The binder covered a mostly helical surface of the target, a DUF1330 domain-containing protein from Campylobacterales. One target helix ran through the site, mixing nonpolar side chains with polar and charged ones, and parts of another helix and nearby strands formed the edges. The binder was an 87-residue minibinder that met this surface with three helices.

Target sequence: MTTYVIGQICITDPVKWTEYKSKVQCTLEPYGGRVLLRGKHIDSFVGTIEYPDIVVIEFDSHENATHWFNSDEYQSIIAIRDKGAKITLHLFQ

Starting binder sequence: SNEIEDFFLESLEYYENSEKPFEEIEKEGKQILKKAEDYARDMLRRRGVSEEEVEKRVKEYMKRNRKRMKELLKKVKERKKERENNQ

This is the structural model for those sequences.
């Protein structure tokens, strides 16, 4: 079943975040991960948001998303990710 | 999916407001591309991909990265020039 990884992002170092983003695409390909969209918070109808930027990544399955996240490829760039932004990553179906 | 420019919008704001000269921002962009290229090559080699196929896939991967970086740098340069003219 199609699985979405949704990230909420607060960029703290744009140079490091740019480096992370330039590397993350390479980690997604073996697991069929596709970035569907990136967006910036512009307003809220109900509630509050802490991290103003979003990313949505699509996978063919929960298993593919999990294998990607736990992969040596992805894990090797989490240090740069965390230097570049505060982030949450959550799975949805 | 459509090319998404949200990364460029977020980075654009930070770079546009930076006191760094555009030439330094451009240099940093080239360094980022080099790191991404080396990383992609290393990951493919670790999977046992042949050197011929490594170069093919890295070239395709970097074509997208270079396009995105070029668009960002172009917008940064334009926005810095506009701000300078409006001050």

All structures and binding effects here were predicted, so experiments might show something different. Each variant was made from the baseline, the best design up to that point, and compared with it.

## Variant 1: Tyr39 to Phe

In the binder's second helix, Tyr39 lay against target Lys23, Cys26, Thr27 and Ile77, and hydrogen-bonded to target Ser76 and the Glu73 backbone. With Phe here, the design was predicted to bind more tightly and became the baseline. The ring kept its packing without the hydrogen bonds, which may not have repaid the cost of stripping water from the hydroxyl.

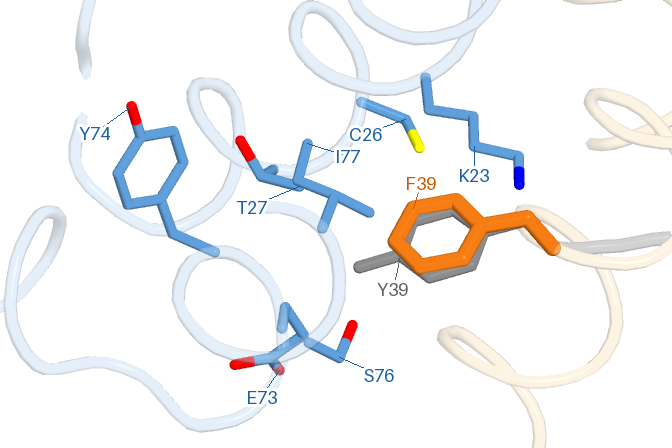
Binder Tyr39 (gray) to Phe (orange), with target residues in blue, including Lys23, Cys26, Thr27 and Ile77. Only one of the repeated predictions is pictured each time, with dashes for its possible hydrogen bonds; the text follows the consensus of the predictions, so the two can differ.

## Variant 2: Tyr15 to Thr

Tyr15, in the binder's first helix, rested on target Val15. The Thr variant scored below the baseline and was set aside. Thr only grazed target Pro14, and although binder Glu28 now met target Val15, that probably did not replace the broad ring.

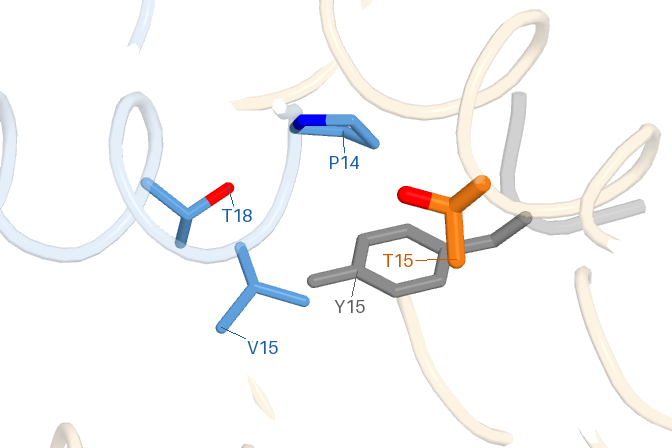
Binder Tyr15 to Thr, beside target Pro14, Val15 and Thr18.

## Variant 3: Ile32 to Glu

Binder Ile32, in the second helix, touched target Thr18 and Glu19. Glu scored far below the baseline and was dropped. No reliable bound arrangement emerged, but a negative charge would plausibly be costly to bury, especially near target Glu19.

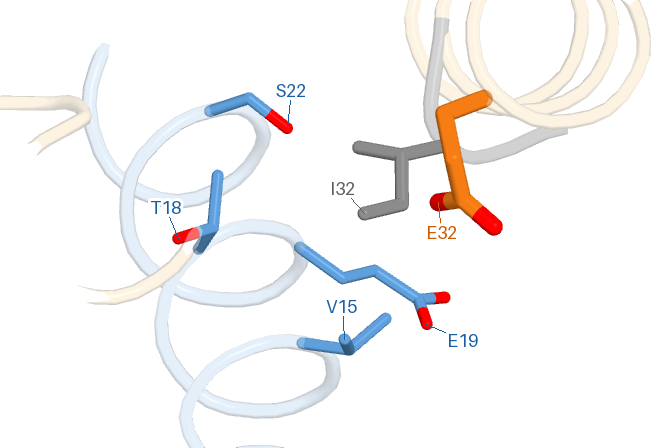
Binder Ile32 to Glu, with target Val15, Thr18, Glu19 and Ser22.

## Variant 4: Phe39 to Pro

Binder Phe39 sat among target Lys23, Cys26, Thr27 and Ile77. The Pro variant was predicted to bind far more weakly, so Phe stayed. The binder's placement became uncertain. Proline lacks the backbone NH that a helix uses for hydrogen bonding, so it likely disturbed the second helix as well as removing the aromatic ring.

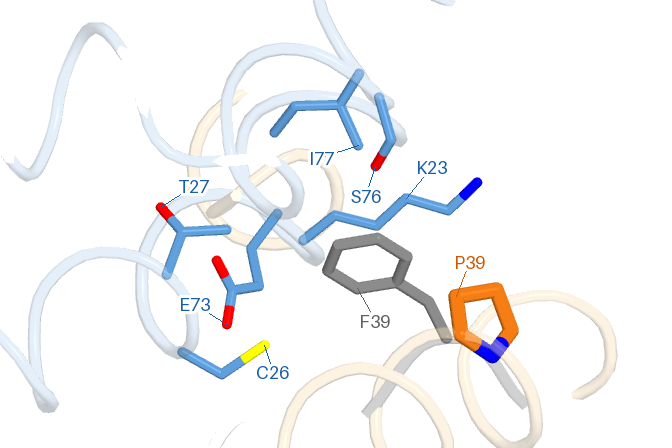
Binder Phe39 to Pro, overlaid on the earlier pose, near target Lys23, Cys26, Thr27 and Ile77.

## Variant 5: Arg68 to Gln

Arg68, in the binder's third helix, had no lasting contact with the target. Substituting Gln gave a design that scored above the baseline and replaced it. Gln made no consistent contact either, so the interface contacts did not explain the gain.

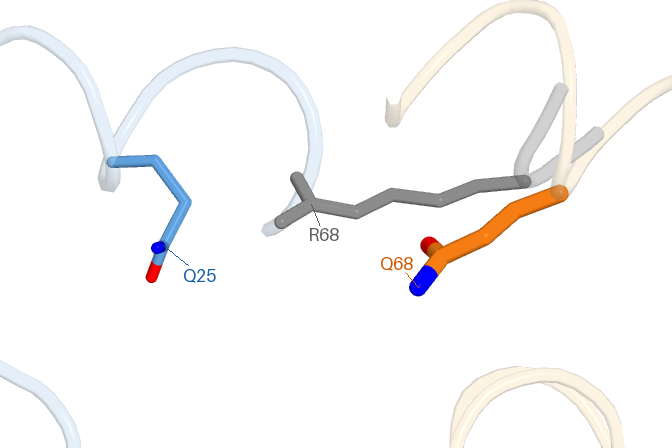
Binder Arg68 to Gln, with target Gln25.

## Variant 6: Phe8 to Asp

Binder Phe8, in the first helix, leaned on target Thr18. Asp scored about level with the baseline, and Phe was retained. The carboxylate formed a salt bridge with target Lys21, while binder Glu13 paired with target Lys40 and binder Glu10 touched target Asp53. The new charge pairs may have offset the lost ring.

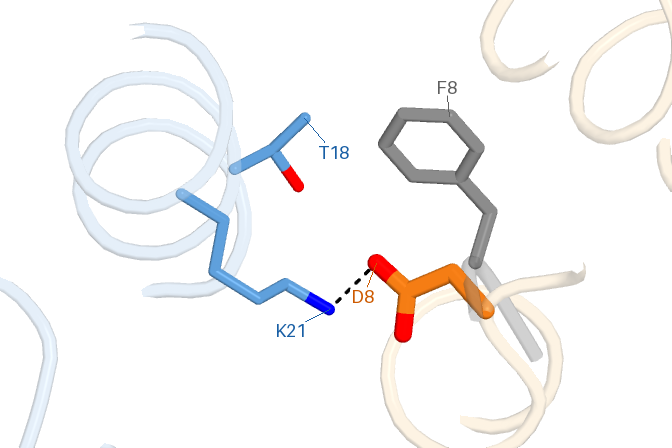
Binder Phe8 to Asp, beside target Thr18 and Lys21.

## Variant 7: Asn65 to Arg

From the binder's third helix, Asn65 touched target Ser22 and hydrogen-bonded to its backbone. The Arg variant was predicted to bind more weakly and was not kept. Arg found no stable partner and the binder shifted, gaining some contacts but losing others between its second helix and target Glu19, Ser22 and Lys23. The longer side chain may not have fitted the original arrangement.

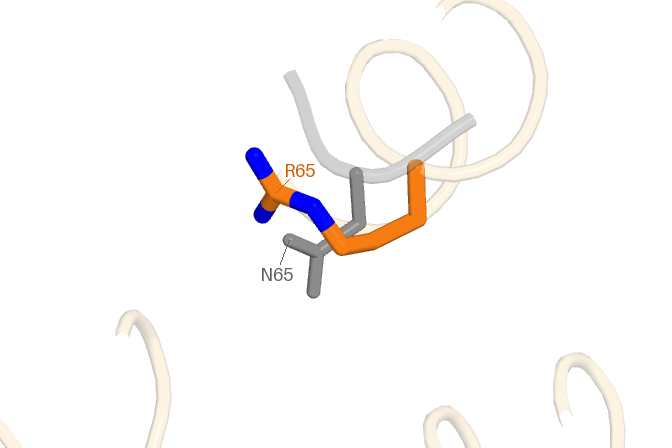
Binder Asn65 to Arg, with the earlier binder overlaid on the new pose and no target residue near enough to draw.

## Variant 8: Lys35 to Ile

Binder Lys35, in the second helix, formed a salt bridge with target Glu19. Ile scored below the baseline, leaving Lys in place. It still touched Glu19 but could not complement its charge, a loss that apparently outweighed new first-helix contacts with target Ser22 and Lys40.

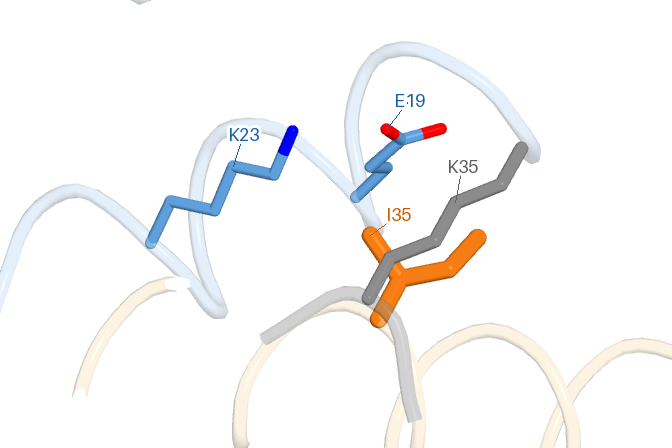
Binder Lys35 to Ile, near target Glu19 and Lys23.

## Variant 9: Ala36 to Glu

The methyl group of binder Ala36, in the second helix, lay against target Ser22. With Glu, the design was predicted to bind much more weakly and was discarded. It could not be placed reliably on the target, perhaps because this spot had no room for a long, charged side chain.

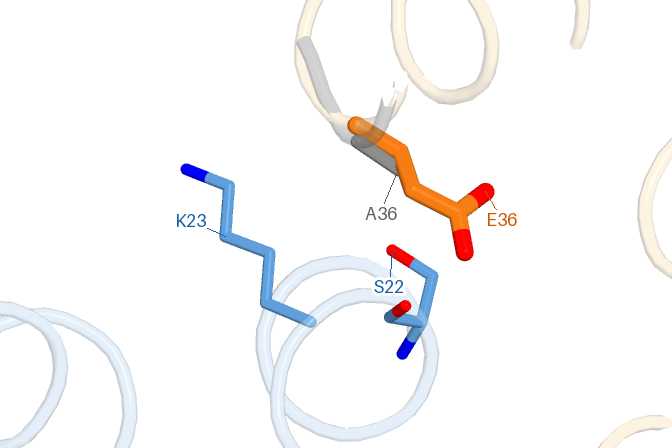
Binder Ala36 to Glu, with target Ser22 and Lys23.

## Variant 10: Ala36 to Leu

The same binder Ala36, facing target Ser22, was next replaced by nonpolar Leu. This scored below the baseline, and Ala remained. Leu reached target Ser22 and Lys23, but binder Asn65 lost its hold on Ser22. Despite some added packing elsewhere, the extra bulk probably hindered a close fit.

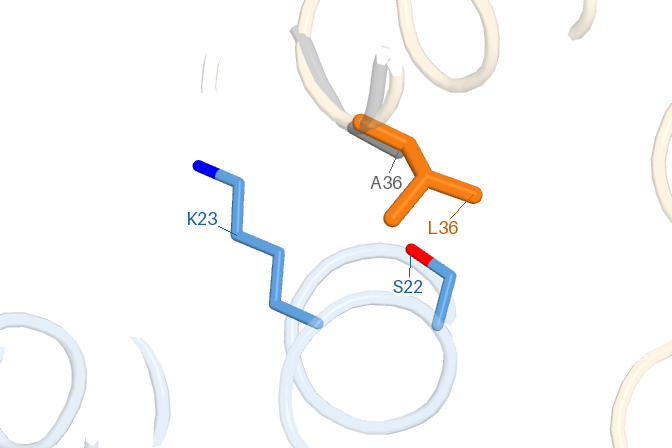
Binder Ala36 to Leu, with target Ser22 and Lys23.

## Variant 11: Glu10 to Tyr

In the binder's first helix, Glu10 touched target Ile11 and formed a salt bridge with target Lys21, while lying near the like charge of target Asp53. The Tyr variant was predicted to bind more weakly and was dropped. Tyr contacted target Ile11, Trp17 and Asp53, hydrogen-bonding to the last. The salt bridge seemed to be worth more than these additions and the relief of repulsion.

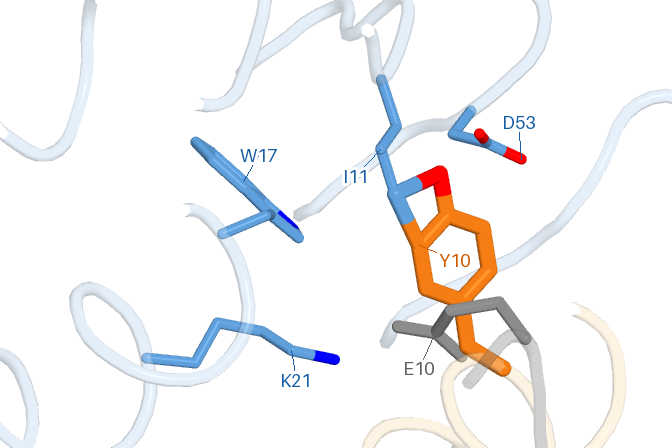
Binder Glu10 to Tyr, with the earlier binder overlaid on the new pose, near target Ile11, Trp17, Lys21 and Asp53.

## Variant 12: Ala36 to Ile

Ile took the place of binder Ala36 opposite target Ser22. It scored far below the baseline and was rejected. Ile still met Ser22, but contacts rearranged around it: binder Ile32 left target Thr18, binder Met43 left target Cys26, and binder Asn65 lost its hydrogen bond. Branching next to the backbone may have made Ile harder to accommodate than Leu.

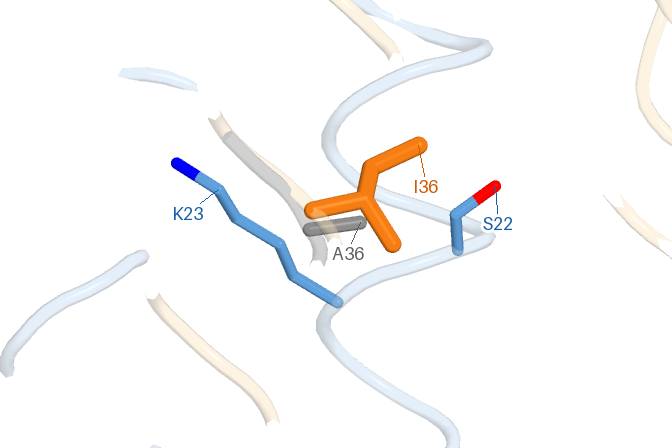
Binder Ala36 to Ile, with target Ser22 and Lys23.

## Variant 13: Ser11 to Leu

Binder Ser11, in the first helix, hydrogen-bonded to target Thr18. The Leu variant was predicted to bind far more tightly and became the baseline. Leu nestled against target Pro14, Val15 and Thr18, and binder Ile32 also reached Val15. Covering this largely nonpolar patch likely outweighed the loss of both the serine hydrogen bond and binder Asn65's contacts with target Ser22.

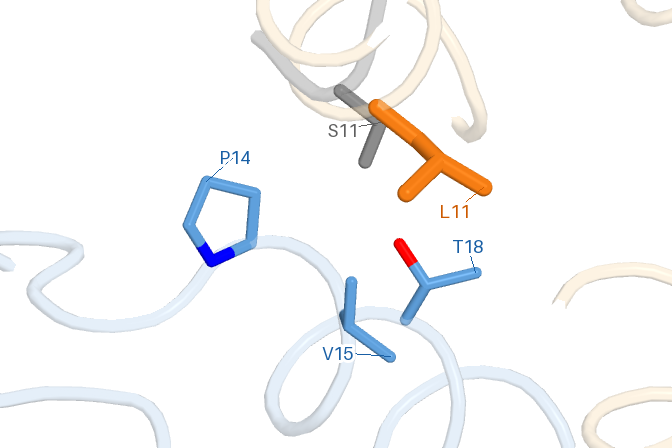
Binder Ser11 to Leu, beside target Pro14, Val15 and Thr18.

## Variant 14: Ile32 to Lys

Binder Ile32 now rested on target Val15 and Thr18. Lys scored far below the baseline and was not carried forward. As with Glu, no dependable bound arrangement was found, suggesting that this position tolerated neither sign of charge.

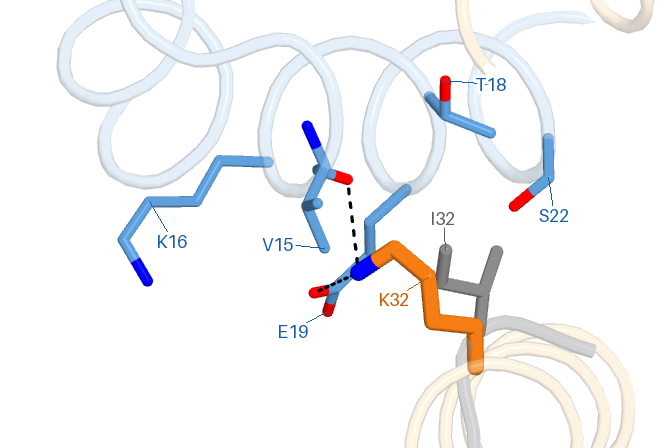
Binder Ile32 to Lys, with target Val15, Lys16, Thr18, Glu19 and Ser22.

## Variant 15: Phe39 to Tyr

This substitution restored the hydroxyl to binder Phe39, whose ring touched target Lys23, Cys26, Thr27 and Ile77. The design was predicted to bind more weakly, so Phe was kept. The hydrogen bonds to target Ser76 and the Glu73 backbone returned, and binder Tyr61 switched from target Glu29 to the Ser22 backbone. Again, burying the hydroxyl appeared to cost more than its bonds supplied.

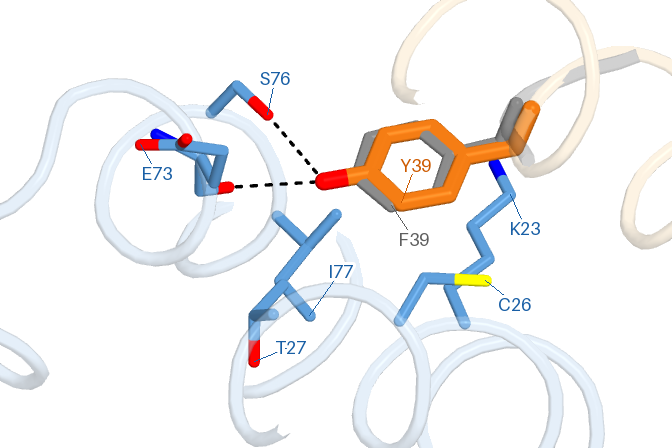
Binder Phe39 to Tyr, among target Lys23, Cys26, Thr27, Glu73, Ser76 and Ile77.

## Variant 16: Ile32 to Thr

Binder Ile32, against target Val15 and Thr18, was changed to the smaller Thr. Predicted binding was essentially unchanged, and the baseline stood. Thr touched target Thr18 and Glu19, while binder Glu10 lost its salt bridge to target Lys21. Being uncharged and branched like Ile probably let Thr fill a similar role.

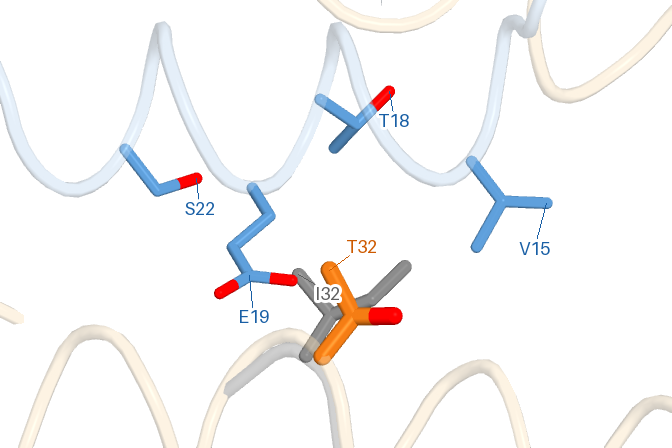
Binder Ile32 to Thr, with target Val15, Thr18, Glu19 and Ser22.

## Variant 17: Tyr14 to Leu

Tyr14, in the binder's first helix, covered target Pro14 and Val15. Leu scored far below the baseline and was discarded. It reached only Pro14, and contacts changed along the helix: binder Phe8 left target Thr18 and binder Glu10 left target Ile11, while binder Glu3 met target Val35 and Arg38. The ring may have helped seat the whole helix.

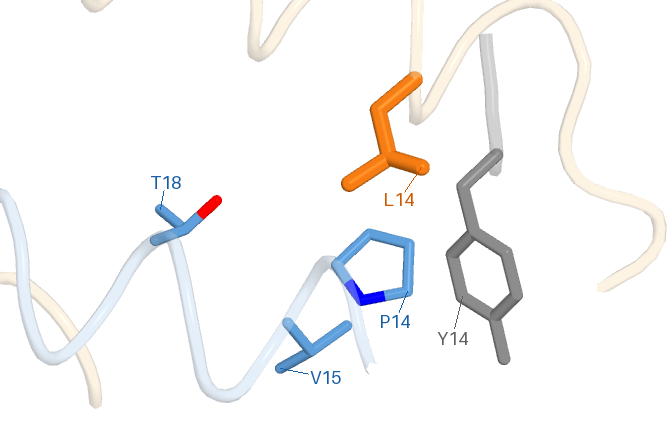
Binder Tyr14 to Leu, beside target Pro14, Val15 and Thr18.

## Variant 18: Glu28 to Asp

Binder Glu28, in the second helix, lay against target Val15. With Asp, the design was predicted to bind more weakly, and Glu stayed. Asp carried the same charge but held no regular target contact, presumably because it was one methylene group shorter.

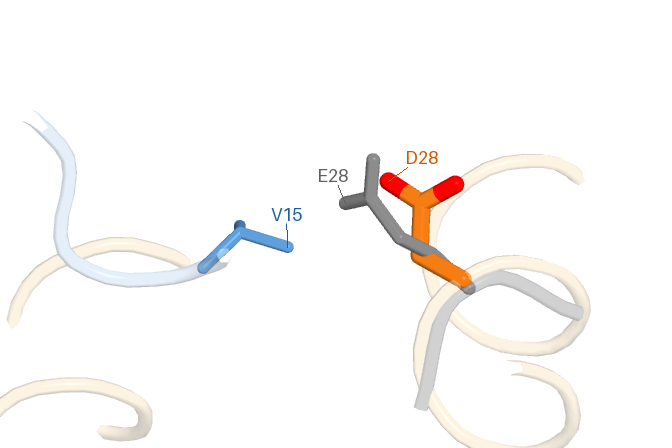
Binder Glu28 to Asp, near target Val15.

## Variant 19: Lys35 to Ile

Binder Lys35, still paired with target Glu19, was again replaced by Ile, now with binder Leu11 present. The variant scored below the baseline and was set aside. Ile touched Glu19 without a salt bridge, and binder Tyr61 traded target Glu29 for the Ser22 backbone. The same result in both backgrounds suggested that the charge pair mattered.

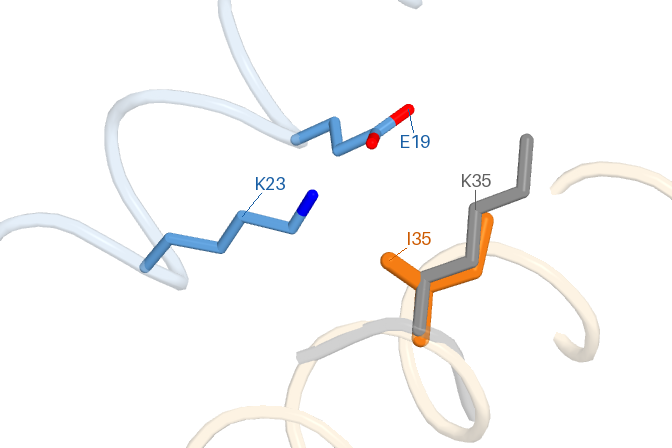
Binder Lys35 to Ile, with target Glu19 and Lys23.

## The final design

The best design was variant 13, which carried Ser11 to Leu, Tyr39 to Phe and Arg68 to Gln. It was predicted to bind far more tightly than the starting design, and its interface was modelled with confidence.

Final binder sequence: SNEIEDFFLELLEYYENSEKPFEEIEKEGKQILKKAEDFARDMLRRRGVSEEEVEKRVKEYMKRNRKQMKELLKKVKERKKERENNQ

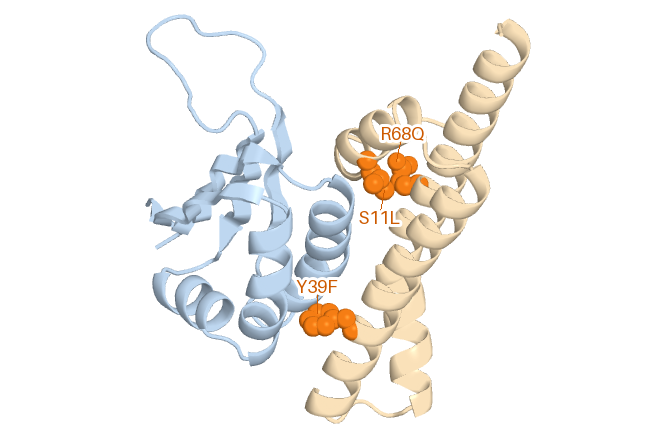
The final complex, with the target pale blue, the binder pale orange and the side chains that differ from the start as orange spheres.

## What this target wanted from a binder

The predictions favored generous cover of target Pro14, Val15 and Thr18, supplied by Leu at binder position 11, aromatic rings at 14 and 15, the reach of Glu at 28, and uncharged Ile or Thr at 32. Farther along, they favored a small Ala at binder position 36, opposite target Ser22, and Phe at 39, against target Lys23, Cys26, Thr27 and Ile77. Charge suited binder Glu10, paired with target Lys21 and Lys40, and binder Lys35, paired with target Glu19. Binder position 8 accepted Phe or Asp, and Gln was preferred to Arg at 68 for no evident reason.

The binder substitutions to avoid, according to the predictions, were charge at 32, larger side chains at 36, Pro at 39, Arg at 65, smaller side chains at 14, 15 and 28, and removal of the charges at 10 and 35. Extra hydrogen bonds were no guarantee of improvement, since Tyr at either 10 or 39 added them and still scored below the baseline.